Design review of an antibody Fv against beta-mammal toxin Css4

A loop lysine, reached by both antibody chains, is the most distinctive residue of this site on beta-mammal toxin Css4, a scorpion toxin that acts on sodium channels. All structures and changes in binding described here are computed, not measured.

Target sequence: MNSLLMITACLALVGTVWAKEGYLVNSYTGCKFECFKLGDNDYCLRECRQQYGKGSGGYCYAFGCWCTHLYEQAVVWPLPNKTCNGK

Starting design: VH: QVQLVQSGAEVKKPGASVKVSCKASGYTSTDADINWVRQAPGQGLEWMGEIDVDNGYTYYDEKFQGRVTMTRDTSISTAYMELSRLRSDDTAVYYCARSEWEDGGAMKYWGQGTTVTVSS VL: DIQMTQSPSFLSASVGDRVTITCRASQSIRNLLAWYQQKPEKAPKRLIYKASTLDSGVPSRFSGSGSGTEFTLTISSLQPEDFATYYCQQNFGFPSTFGQGTKLEIK

Numbering runs sequentially along each chain and follows no antibody scheme. Binder residues are marked VH or VL.

In the starting design, target Lys54 forms a salt bridge with VH Glu50 and hydrogen bonds with VH Asn35 and the backbones of VH Gly105 and VL Asn91. Target Arg49, on a helix, pairs with VH Asp33 and VH Glu50, while VH Tyr57 and VH Tyr59 lie along that helix. Elsewhere in the target's loops, His69 meets VH, and Tyr52 and Tyr71 meet VL.

1. The replacement VL N91W, in CDR-L3, decreases predicted affinity relative to the starting design. The asparagine rests against target Lys54, and their backbones share a hydrogen bond. With tryptophan the complex cannot be modelled reliably, so its contacts are unknown. The indole may be too bulky for the space around the lysine.

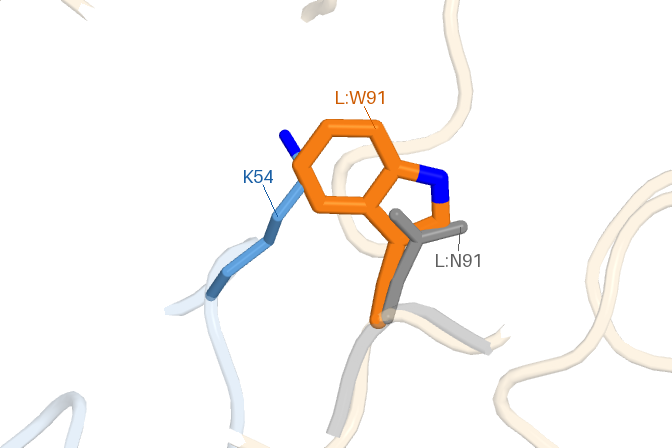
VL N91W is overlaid on the earlier design's pose beside target Lys54, with the old side chain in gray, the new one in orange and the target in blue. Throughout, dashed lines are the polar contacts of just the one model drawn; the discussion ignores those that don't recur across predictions.

2. VL L32V, in CDR-L1, gives a predicted loss. The leucine only grazes target Tyr52 and Gly53, and the valine mutant has no dependable placement on the toxin. Such light contacts do not explain why the shorter side chain fares worse.

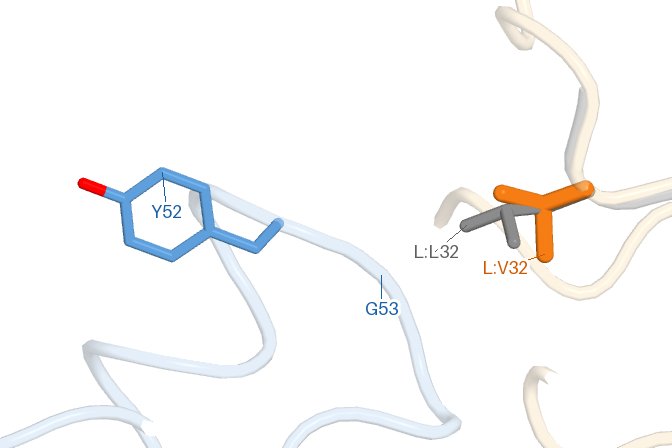
VL L32V is shown on the earlier design's pose with target Tyr52 and Gly53.

3. With VL F92T, in CDR-L3, predicted affinity decreases. The phenylalanine lies against target Tyr52, an aromatic contact that a small, polar threonine is unlikely to reproduce. That reason is an inference, since the mutant's binding geometry is uncertain.

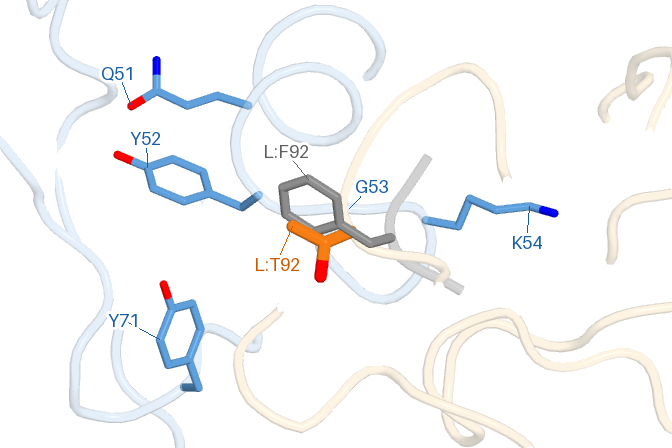
VL F92T appears with target Gln51, Tyr52, Gly53, Lys54 and Tyr71.

4. VH E102Y, in CDR-H3, brings a predicted loss, and the starting design remains the best design so far. The glutamate makes only marginal contact with target His69, and no trustworthy structure emerges for the tyrosine mutant. The contacts leave the cause open.

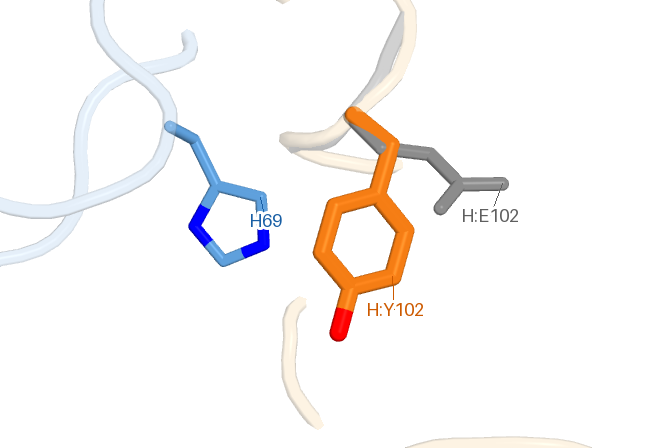
VH E102Y is superimposed on the earlier design's pose near target His69.

5. VL N91L, in CDR-L3, produces a large predicted gain and is carried forward. Like asparagine, leucine sits against target Lys54 and keeps the hydrogen bond between backbones. Elsewhere, VH Glu50 now fits closely against that lysine, and VL Phe92 reaches target Tyr71. A medium-sized hydrophobic side chain plausibly suits the lysine's aliphatic stem better than a polar amide does, without the bulk of tryptophan.

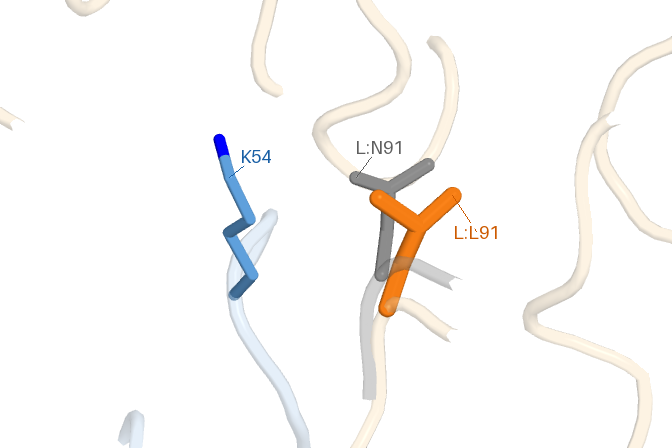
VL N91L is drawn beside target Lys54.

6. VL F92T, now made in the design carrying VL Leu91, decreases predicted affinity sharply. In this background the phenylalanine touches both Tyr52 and Tyr71 of the target. The mutant cannot be placed with confidence, but losses in both backgrounds suggest that the ring supplies a surface threonine cannot match.

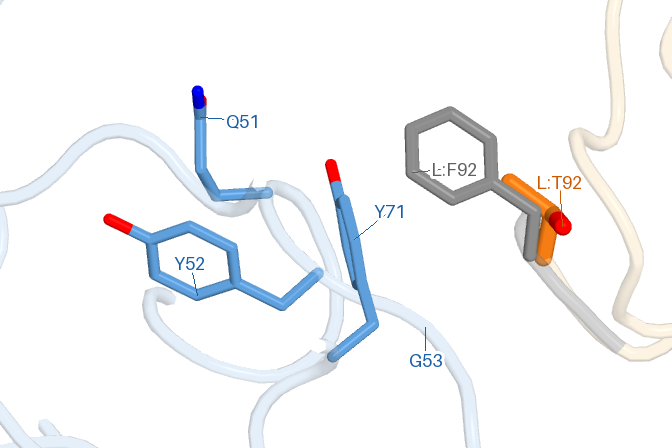
VL F92T is shown among target Gln51, Tyr52, Gly53 and Tyr71.

7. The charge reversal VH D31R, in CDR-H1, causes a large predicted loss. The aspartate, hydrogen-bonded to target His69 in the starting design, only brushes it in the best design so far. The arginine mutant yields no reliable complex. A long, positive side chain may be unwelcome at a site built around basic residues, though the faint original contact does not account for the size of the loss.

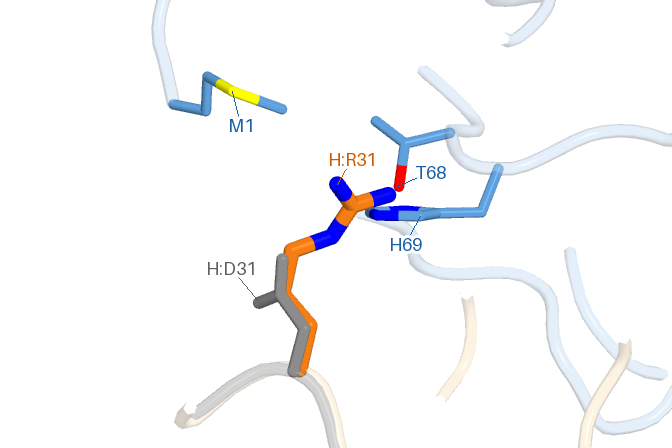
VH D31R is laid onto the earlier design's pose with target Met1, Thr68 and His69.

8. For VL R30Y, in CDR-L1, predicted affinity increases, and the replacement is kept alongside VL Leu91. Arginine lies against target Tyr71 and hydrogen-bonds to it, whereas tyrosine retains the close contact without the bond. Contact between aromatic rings appears to be worth more here than the polar interaction it displaces.

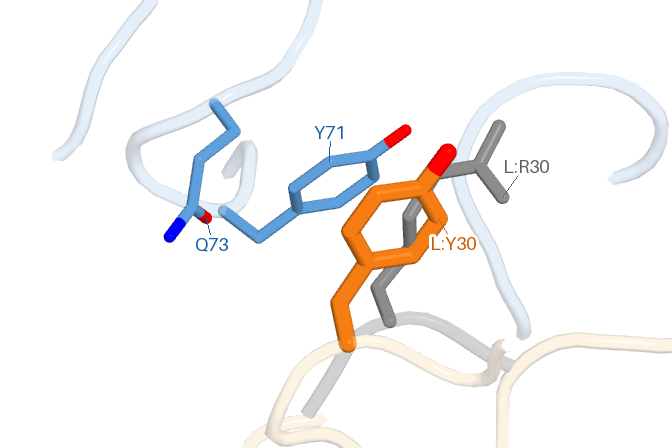
VL R30Y appears next to target Tyr71 and Gln73.

9. At the same position, VL Y30T leads to a large predicted loss. Threonine still touches target Tyr71, and VH Asp31 gains closer contact with target His69, so no vanished contact explains the result. The likely difference is area, since a small branched side chain covers less of the target's ring than tyrosine does.

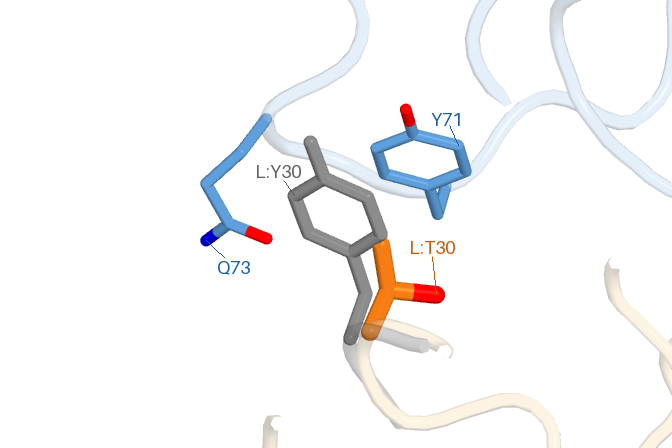
VL Y30T is drawn with target Tyr71 and Gln73.

10. VL L32F, in CDR-L1, decreases predicted affinity by a wide margin. The leucine sits at the fringe of target Tyr52, Gly53 and Tyr71, and the phenylalanine mutant's position on the toxin is unresolved. Because the smaller valine also loses, this spot may depend on leucine's particular size and shape.

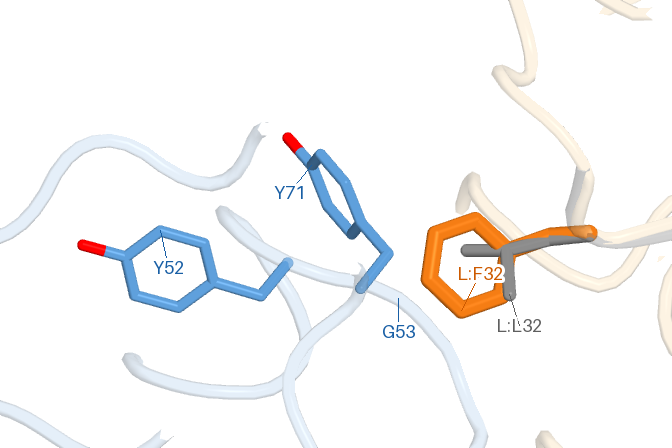
VL L32F is overlaid on the earlier design's pose by target Tyr52, Gly53 and Tyr71.

11. With VH N35Y, in CDR-H1, the predicted loss is large. The asparagine hydrogen-bonds to target Lys54 as part of the polar cluster around that residue. No credible arrangement is found for the mutant, but a tyrosine would probably break this bond and crowd the lysine's other partners.

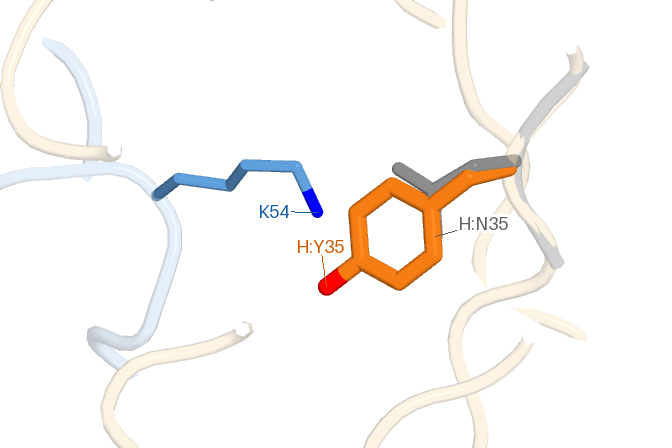
VH N35Y is shown on the earlier design's pose beside target Lys54.

12. VH W101Q, in CDR-H3, leaves predicted affinity about unchanged and is not carried forward. Tryptophan spans target Arg49, Gly55, Gly57 and His69. Glutamine keeps only Gly55 and His69 of these, but adds a hydrogen bond to the histidine. A close approach of like charges, between VH Asp54 and target Asp40, also disappears. These polar changes may offset the smaller contact surface.

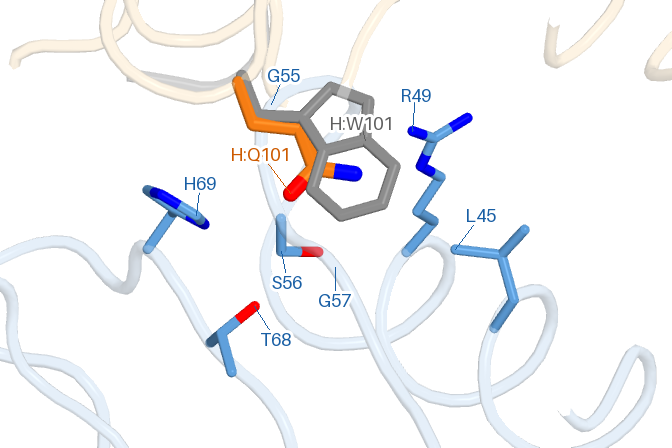
VH W101Q appears with target Leu45, Arg49, Gly55, Ser56, Gly57, Thr68 and His69.

13. VH D52Y, in CDR-H2, gives a predicted gain, and this mutant becomes the best design so far. Aspartate scarcely reaches target Leu45 and Arg49, while tyrosine settles against Leu45 on the helix. Nearby, VH Asn55 gains hydrogen bonds to target Asp40 and Asp42. A ring is a more natural partner for leucine than a carboxylate is, and both that match and the new bonds probably contribute.

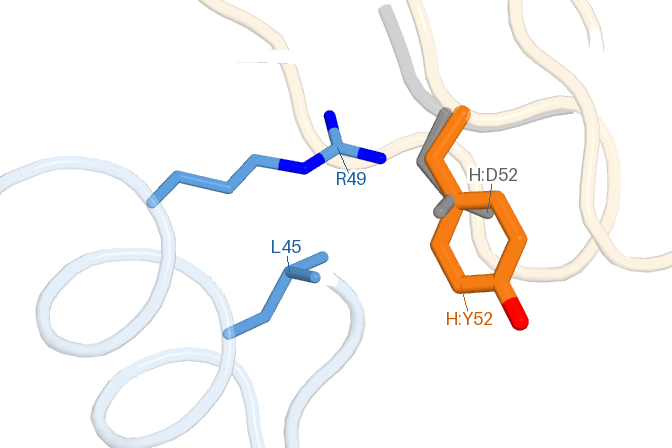
VH D52Y is drawn beside target Leu45 and Arg49.

14. VH G104Y, in CDR-H3, decreases predicted affinity steeply. The glycine lies just within reach of target Lys54 and Gly55. Tyrosine skims target Ala19, Gly55, His69, Leu70 and Tyr71 without seating firmly on any, and VH Glu50 loses its snug fit against target Lys54. The added bulk seems to disturb the lysine's surroundings while offering little in return.

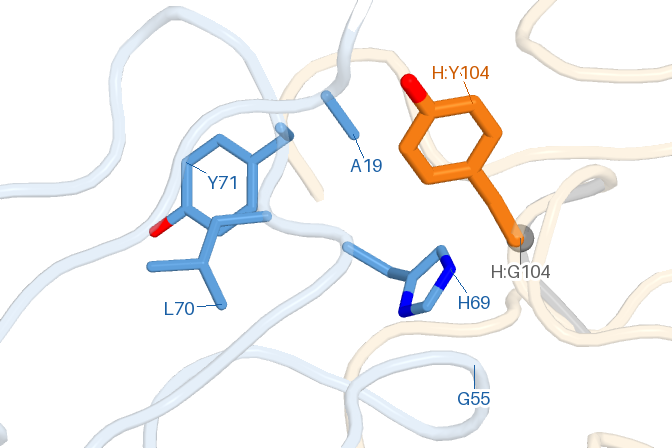
VH G104Y is shown with target Ala19, Gly55, His69, Leu70 and Tyr71.

15. VH W101Y, in CDR-H3, results in a large predicted loss. Tryptophan now covers target Leu45, Arg49, Gly55, Gly57 and His69. Tyrosine keeps the last three and adds target Ser56, but gives up the helix, and VH Glu50 again loses its close fit to target Lys54. Size alone cannot be the reason, because glutamine is tolerated in the design preceding VH Tyr52. Tyrosine may lack the compensation of glutamine's hydrogen bond, or the helix contacts may matter more in this background.

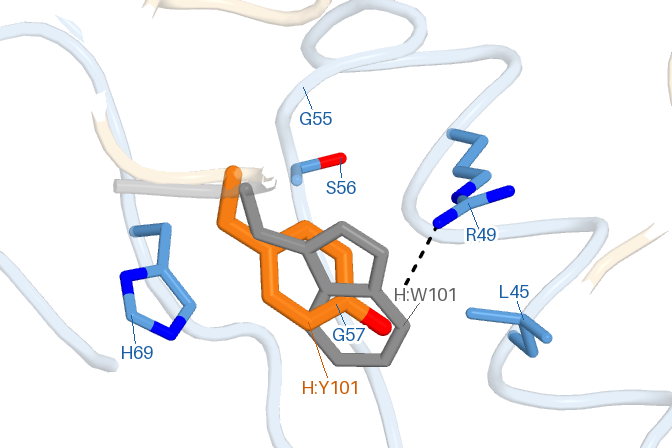
VH W101Y appears among target Leu45, Arg49, Gly55, Ser56, Gly57 and His69.

16. With VL Y30F, in CDR-L1, predicted affinity holds about level, and tyrosine is retained. Either ring rests against target Tyr71, so the hydroxyl appears dispensable. Together with the arginine and threonine results, this points to the aromatic ring as the useful feature.

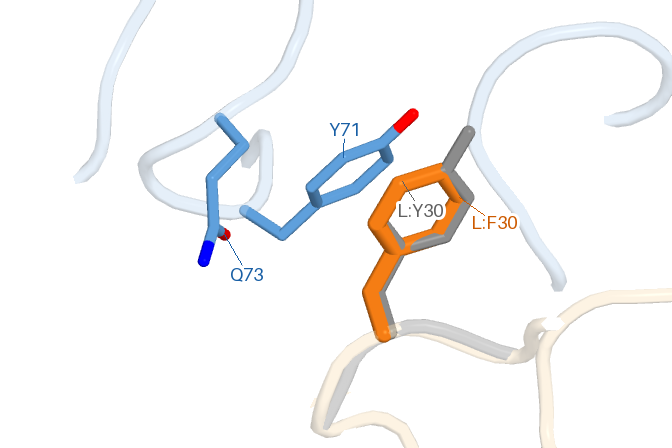
VL Y30F is drawn next to target Tyr71 and Gln73.

The best design overall is mutant 13, which carries VL N91L, VL R30Y and VH D52Y. Its predicted affinity is far above that of the starting design, and its interface is modelled with confidence.

Final design: VH: QVQLVQSGAEVKKPGASVKVSCKASGYTSTDADINWVRQAPGQGLEWMGEIYVDNGYTYYDEKFQGRVTMTRDTSISTAYMELSRLRSDDTAVYYCARSEWEDGGAMKYWGQGTTVTVSS VL: DIQMTQSPSFLSASVGDRVTITCRASQSIYNLLAWYQQKPEKAPKRLIYKASTLDSGVPSRFSGSGSGTEFTLTISSLQPEDFATYYCQQLFGFPSTFGQGTKLEIK

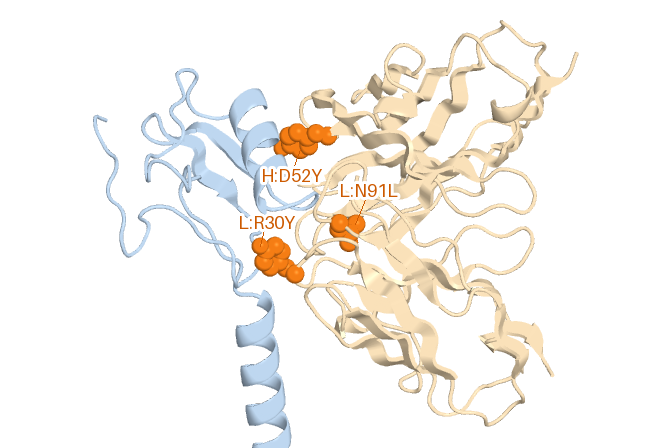
The whole final complex is shown with the target in pale blue, the binder in pale orange and the side chains that differ from the start as orange spheres.

The predictions favor a binder that surrounds target Lys54 with both polar and nonpolar partners. VH Glu50 supplies the countercharge, and VH Asn35, VH Ser99 and the backbone of VH Gly105 supply hydrogen bonds. VL Leu91, VL Phe94, VL Ser96 and the framework residue VH Trp47 line the pocket, with leucine preferred over asparagine or tryptophan at VL 91. VH Asp33 and VH Glu50 also pair with target Arg49, although neither acid is tested by replacement.

Around this center, the predictions favor aromatic surface: tyrosine or phenylalanine at VL 30 for target Tyr71, phenylalanine at VL 92 for target Tyr52 and Tyr71, and tyrosine at VH 52 for target Leu45. Leucine is the best residue tried at VL 32. Tryptophan at VH 101 bridges the target's helix and His69, with glutamine comparable in the one background where it is tried.

The replacements to avoid, on these predictions, are large rings close to target Lys54 at VL 91, VH 35 or VH 104, threonine in place of the rings at VL 30 or VL 92, arginine at VH 31, and tyrosine at VH 101 or VH 102.